Substitutions in a minibinder against a bacterial YdhG-like protein

The target, a YdhG-like domain-containing protein: MSTFELKSDPKVKAVFDKYPEYVRDKMNRLRALVIETAEETPSVNVLEETLKWGEPSYITKNGSTLRMDWKAKTPEQYALFFQCSSRLVETFRIVFEEDFKFEGNRAIIFEMNQKLPIEQLKECIKATLTYHEVKHLMTLGI

The starting binder, 91 residues long: NPIKKFYLEEALRAFRPAFKELRKLRRLKREGGGTEADLRQQEAKALQAAEQVVAQVRKEVGSNADKRDIIRGLYAAKQEVKDGIKEVAAQ

Structure prediction before any mutation:
Amino acid sequence: MSTFELKSDPKVKAVFDKYPEYVRDKMNRLRALVIETAEETPSVNVLEETLKWGEPSYITKNGSTLRMDWKAKTPEQYALFFQCSSRLVETFRIVFEEDFKFEGNRAIIFEMNQKLPIEQLKECIKATLTYHEVKHLMTLGI
Amino acid sequence: NPIKKFYLEEALRAFRPAFKELRKLRRLKREGGGTEADLRQQEAKALQAAEQVVAQVRKEVGSNADKRDIIRGLYAAKQEVKDGIKEVAAQ
């Protein structure tokens, strides 16, 4: 029976520690949702947490890389980022059009005081972490 | 192919109610709070919603030149609902 393993690069903690305090809790909540979703997904046995371009990044054997970041240029927003060449954001936009704010074909944007639609967000994260298993499905399984 | 992508996106958009019922079925199974009758009722709701979408869209597109691509998209979406129901039943 396989077990879930988180493989975390210690440099990621340093990035989270550098976020302003009001952002850090929001980014840690996104991190917790990614880990929770991976843990709940039977086909995901290993989640790698690392840095790509200085951004916390989440990699699975059969998924698309999921990234998250906060930018000082837009201090009241934080985001999840997706491969723009995938069907992820275009599918999320159609399925969850009233649940999220999107940026181009690459991001879900969150406002600092927004109540997150948790179940819908976990569906997006799951589709990302299993992307190559579900990319043939019209809904990506969501 | 932009034309095929457009019709698949329209099928996905039309099927949102059916996929929503399928997500409710998955949640009901995952949380374990529903009886077998509750699961069967939710399965029926998901399939019924999918069948209603097919019927409505076929009525709307009956004479359109791109009927083949629309019909393929409709049945692909319906099959995805049916496969999802089977997947839940197998858990």

The binder meets the target with its first and third helices. The site combines a helical stretch, bearing the target's Glu90, Ile94 and Val95, with a loop running from Leu137 to Ile142, and Glu97 and Glu119 offer salt bridges. Every structure and change in binding here is computed, not measured. All substitutions are in the binder, each made on the best design so far, the working design.

1. Is the variant with Leu12Lys and Arg26Phe predicted to bind more tightly than the starting binder? No, less tightly. In helix 1, Leu12 packs against the target's Ile94, Val95 and Met138, and Arg26 hydrogen-bonds to the target's Gly141 backbone. The variant cannot be placed reliably, and either substitution could be responsible.

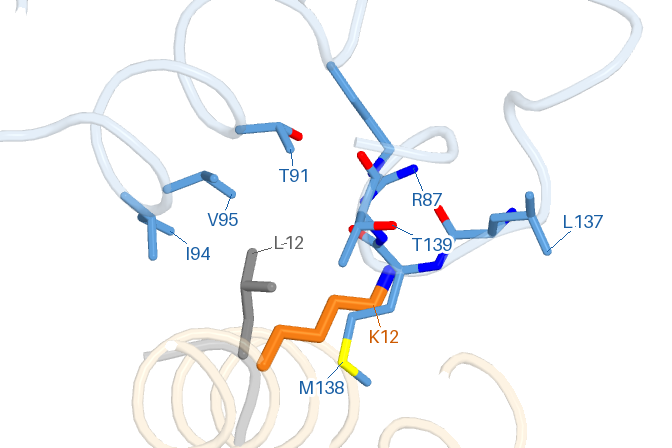
Leu12Lys laid onto the earlier pose near the target's Ile94, Val95 and Met138, with the old side chain gray, the new one orange and target residues blue. Only one of the repeated predictions is pictured each time, with dashes for its possible hydrogen bonds; the discussion ignores those that don't recur across predictions.

2. Does Ala76Ile hurt predicted binding? No, it helps. Alanine here in helix 3 only grazes the target's Met138, whereas isoleucine rests against it, probably burying more of that hydrophobic side chain. This becomes the working design.

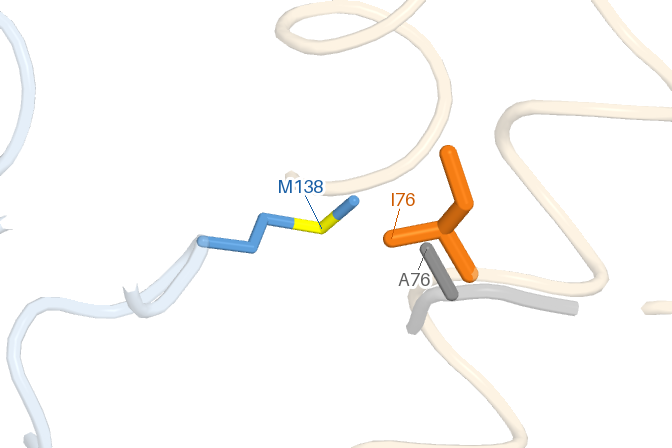
Ala76Ile beside the target's Met138.

3. What does Ala77Val do to the modelled interaction? It loosens it greatly. Ala77, also in helix 3, already lies against the target's Met138, and with valine no dependable arrangement emerges. The contacts do not explain why so small an addition costs so much.

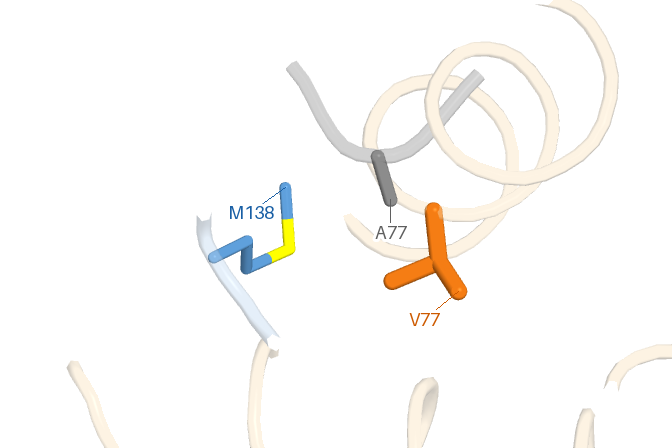
Ala77Val with the target's Met138.

4. Does predicted binding drop with Leu12His? Yes, steeply. Leucine's contacts with the target's Ile94, Val95 and Met138 give way to an uncertain complex. A flat, polar ring is presumably a poor replacement for a branched hydrocarbon on this patch.

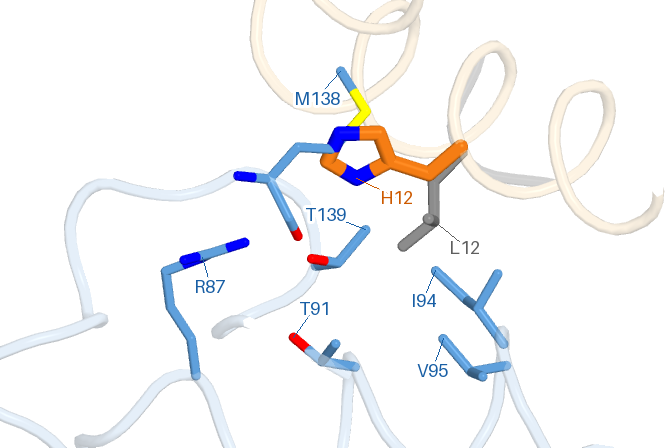
Leu12His laid onto the earlier pose near the target's Ile94, Val95 and Met138.

5. If the binder carried Ala11Phe and Ala77Trp, would its predicted binding get stronger? No, it would weaken sharply. Ala11 in helix 1 brushes the target's Met138, and Ala77 sits against it. Two large rings may crowd that residue, but the variant's position is unresolved and neither can be singled out.

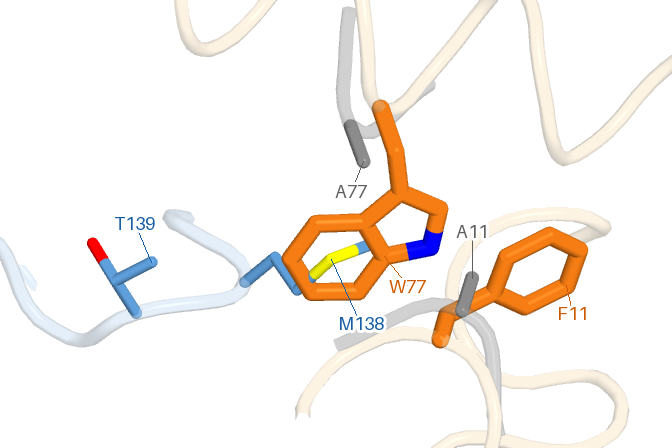
Ala77Trp and Ala11Phe laid onto the earlier pose by the target's Met138 and Thr139.

6. Is the Glu80Ile variant expected to bind more tightly than the working design? No, far less tightly. From helix 3, Glu80 packs against the target's Leu137 and Met138 and hydrogen-bonds to the backbone of Met138 and Thr139, as well as the Thr139 side chain. Isoleucine cannot make such bonds, which probably explains why no convincing complex forms.

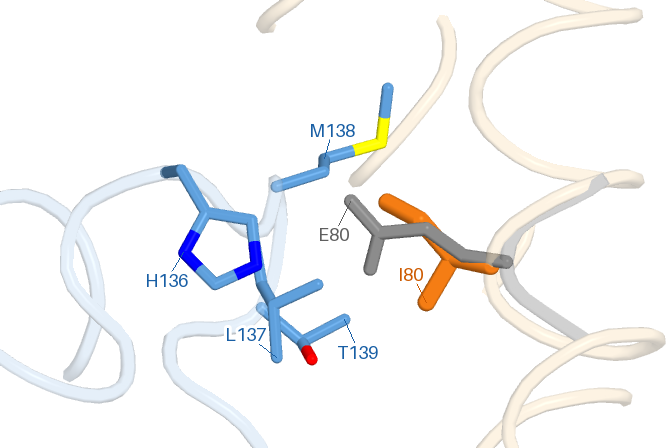
Glu80Ile laid onto the earlier pose by the target's Leu137, Met138 and Thr139.

7. Do Phe19Tyr and Ala77Thr together hurt predicted binding? Yes, it suffers badly. Phe19 in helix 1 leans on the target's Thr139, and Ala77 on Met138. Each substitution brings a hydroxyl to a nonpolar contact, but with no trustworthy placement their effects cannot be separated.

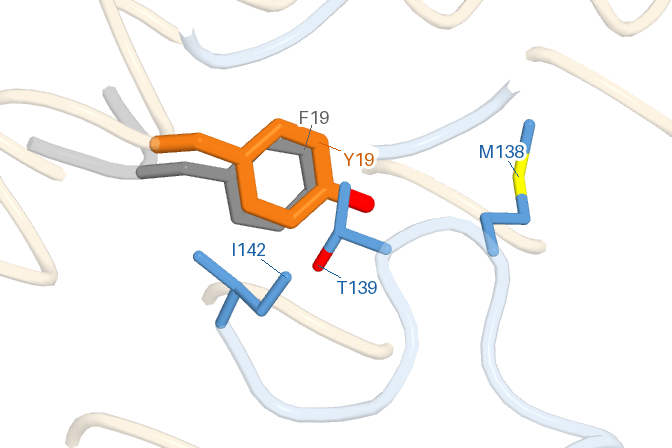
Phe19Tyr near the target's Met138, Thr139 and Ile142.

8. What does Leu12Lys alone do to the computed interaction? It loosens it severely, leaving the binder without a settled position. Lysine would bring a charge to where leucine meets the target's Ile94, Val95 and Met138, and shielding a charge from water is costly. This substitution may suffice to explain the first design's loss.

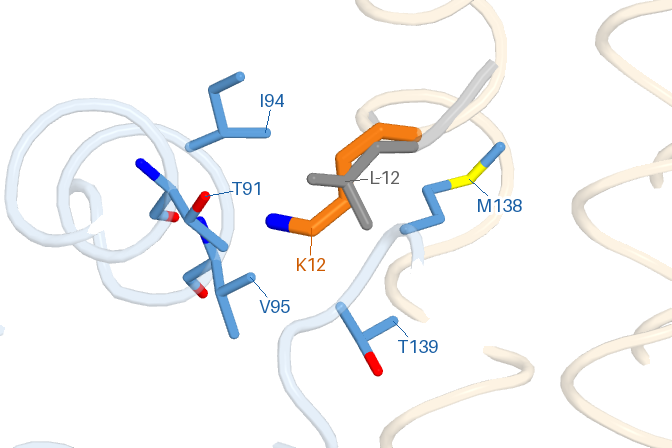
Leu12Lys laid onto the earlier pose among the target's Ile94, Val95 and Met138.

9. Does modelled binding drop with Glu80Arg? Yes, a long way, and the complex becomes uncertain. Glutamate can accept hydrogen bonds from the target's loop at Met138 and Thr139, whereas arginine is longer, positive and a donor. Taken with the isoleucine result, this suggests the loop needs an acceptor.

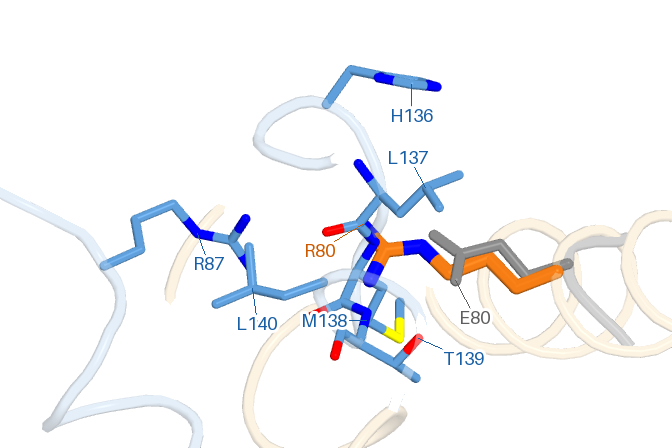
Glu80Arg laid onto the earlier pose by the target's Leu137, Met138 and Thr139.

10. Would Glu9Tyr strengthen predicted binding? Yes, it would. Glu9 in helix 1 touches the target's Ile94 but sits close to the like-charged Glu90. Tyrosine keeps the Ile94 contact, packs against Glu90 and hydrogen-bonds to the target's Glu90 and Arg87, apparently turning repulsion into attraction. The binder's Arg13 also gains a salt bridge to the target's Glu97. The working design now carries Tyr9.

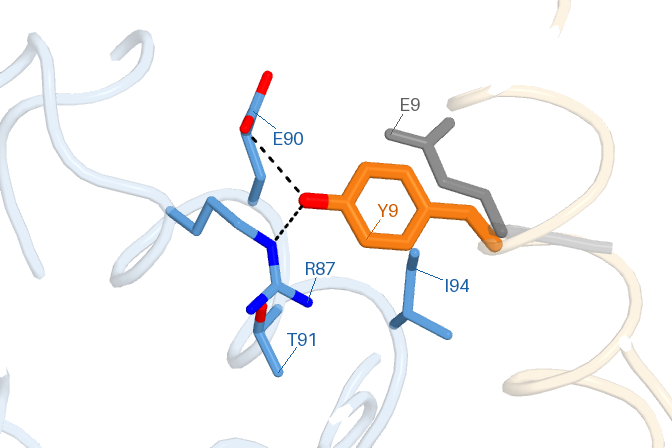
Glu9Tyr among the target's Arg87, Glu90 and Ile94.

11. Is the variant with Gly73Ala and Ala77Ile predicted to bind more tightly than the working design? Yes, more tightly. In helix 3, Ala73 presses on the target's Met138, which glycine scarcely reached, and Ile77 spans Met138 and Thr139. The binder's Leu12 trades the target's Ile94, Val95 and Met138 for Thr139, while Phe19 gains the target's Val95. Why isoleucine is accommodated when valine was not is unclear, since its surroundings have also changed. Both substitutions stay, with the credit undivided.

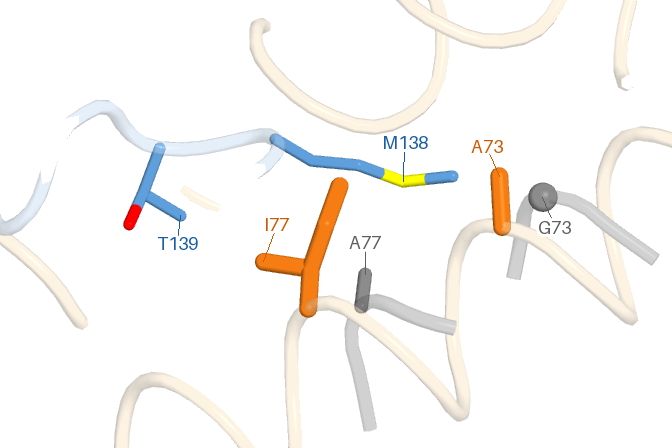
Ala77Ile and Gly73Ala beside the target's Met138 and Thr139.

12. Does Leu12Tyr hurt computed binding? Yes, heavily. Leu12 now lies against the target's Thr139, and the tyrosine variant yields no credible arrangement. Its size, its hydroxyl or both may be at odds with this spot.

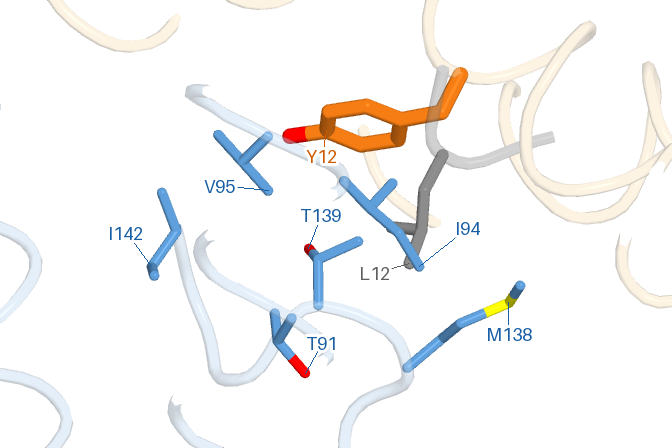
Leu12Tyr near the target's Val95, Met138 and Thr139.

13. What do Leu8Arg and Ile70Leu do to the predicted interaction? They tighten it. In helix 1, Arg8 keeps leucine's contact with the target's Met138 and adds a salt bridge to Glu90, despite the target's positive Arg87 nearby. Position 70 makes no lasting target contact before or after. The salt bridge is a plausible cause, though untested alone, and both substitutions enter the working design.

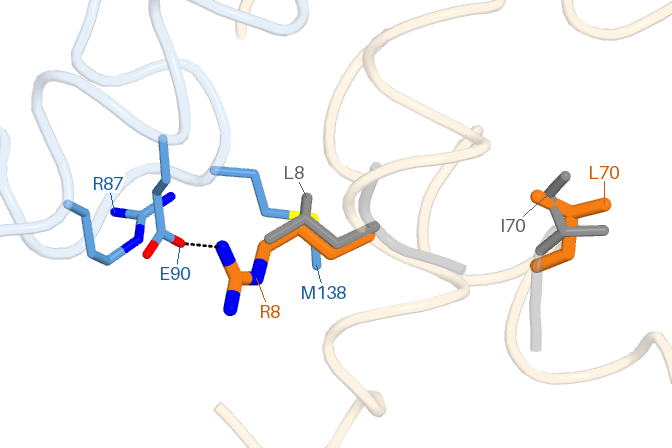
Leu8Arg and Ile70Leu, with the target's Arg87, Glu90 and Met138.

14. Does predicted binding drop with Arg8His and Arg23Gln? No, it holds about steady. His8 loses the salt bridge to the target's Glu90 but escapes the charge of Arg87, stays against Met138 and hydrogen-bonds to its backbone. Further along helix 1, Gln23 touches the target's Phe96 instead of Glu119, Gln120 and Glu123. Gains and losses may cancel, and the working design is unchanged.

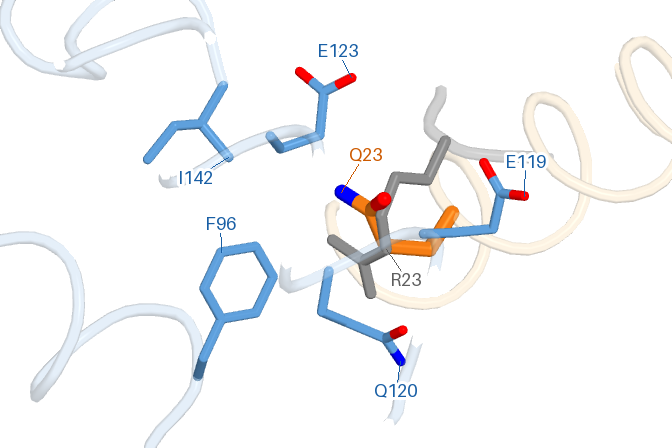
Arg23Gln near the target's Phe96, Glu119, Gln120 and Glu123.

15. Would Arg8Phe make modelled binding stronger? No, it would weaken instead. Phenylalanine gives up the salt bridge to the target's Glu90 and hardly reaches Met138. Unlike histidine, it supplies no polar contact in return, which may account for the loss.

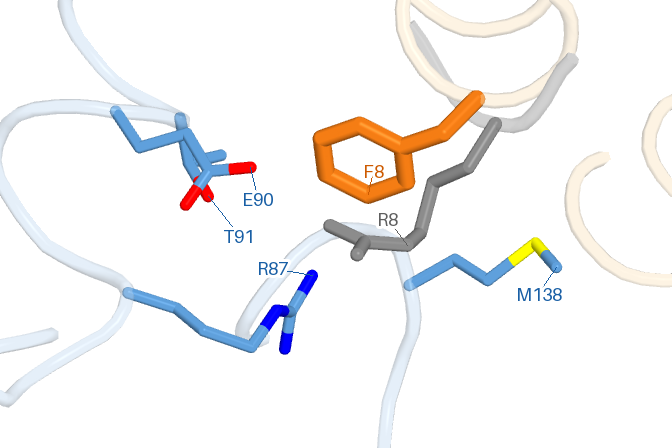
Arg8Phe near the target's Arg87, Glu90 and Met138.

16. Is the Arg27Tyr variant expected to bind more tightly than the working design? No, about as tightly. Either side chain lies against the target's Glu119 from helix 1, so arginine's charge seems dispensable here. Elsewhere the binder's Arg23 gains a salt bridge to the target's Glu123, while Arg16 loses its packing against the target's Glu97. Arg27 stays.

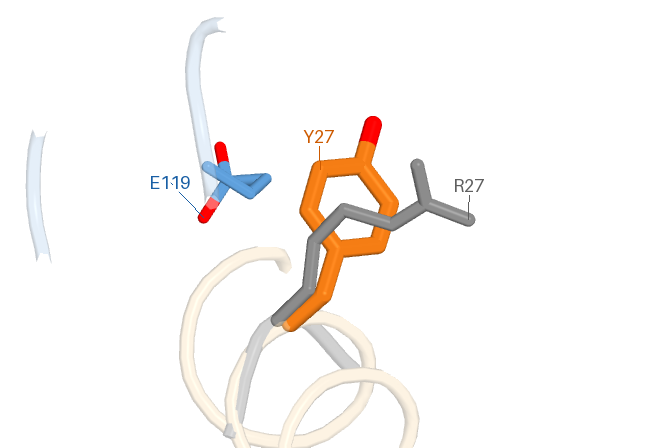
Arg27Tyr beside the target's Glu119.

17. Does Leu12Phe hurt predicted binding? Yes, it suffers greatly. Yet where leucine meets only the target's Thr139, phenylalanine also reaches Thr91, Ile94, Val95 and Met138, so the contacts do not explain the loss. The ring may strain the fit, and touching more of the target is no guarantee of improvement.

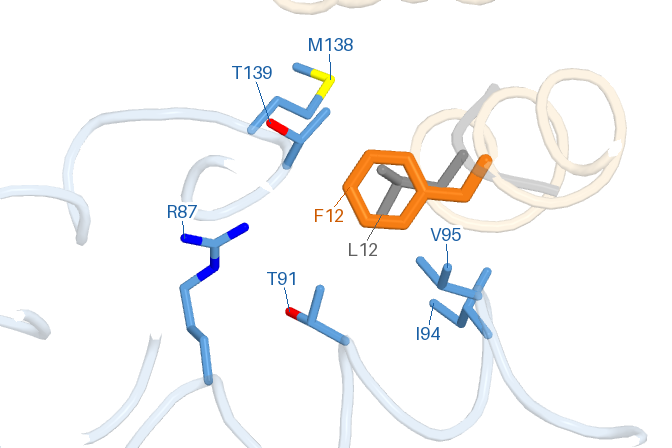
Leu12Phe among the target's Thr91, Ile94, Val95, Met138 and Thr139.

18. What do Ile3Lys and Phe19Tyr do to the computed interaction? They loosen it. Ile3, in the binder's opening loop, touches the target's Met138, a contact lysine does not keep. Tyr19 retains the target's Val95 but exchanges Thr139 for Ile142, hydrogen-bonding to its backbone. The binder's Arg8 also stops packing against Met138, though it gains hydrogen bonds. Reduced cover of Met138 may matter, but neither substitution is isolated.

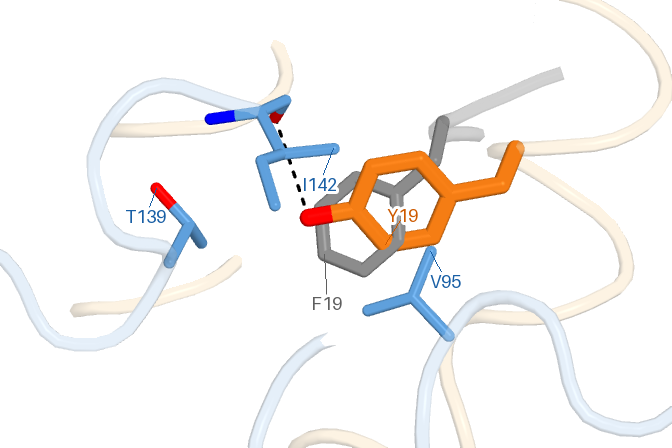
Phe19Tyr near the target's Val95, Thr139 and Ile142.

The best design overall is the thirteenth, carrying Leu8Arg, Glu9Tyr, Ile70Leu, Gly73Ala, Ala76Ile and Ala77Ile. It is predicted to bind far better than the starting binder, with a confidently modelled interface.

Its sequence: NPIKKFYRYEALRAFRPAFKELRKLRRLKREGGGTEADLRQQEAKALQAAEQVVAQVRKEVGSNADKRDLIRALYIIKQEVKDGIKEVAAQ

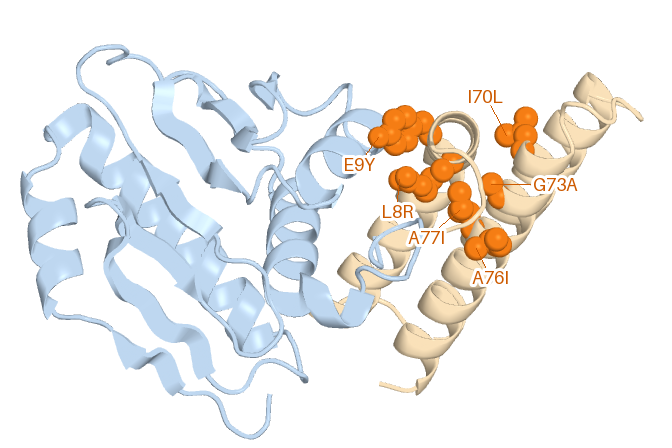
The final complex, with the target pale blue, the binder pale orange and side chains that differ from the start as orange spheres.

What does this target want? The predictions favor aliphatic side chains around its Met138, supplied by the binder's Ile3, Ala73, Ile76 and Ile77, with Glu80 accepting hydrogen bonds from the same loop. Near the target's Glu90, they favor tyrosine over glutamate at binder position 9, and at position 8 a side chain that both packs and makes a polar contact, such as arginine. The binder's Phe19 covers the target's Val95 and Thr139, while Arg16, Arg26 and Arg30 pair with the target's Glu97, Glu123 and Glu119, although none of these is tested alone. Position 27 accepts arginine or tyrosine.

The predictions argue against lysine, histidine or aromatic replacements for the binder's Leu12, against isoleucine or arginine at position 80, and against phenylalanine at position 8. Position 77 calls for caution, since valine alone is disfavored and isoleucine is supported only in company with Ala73.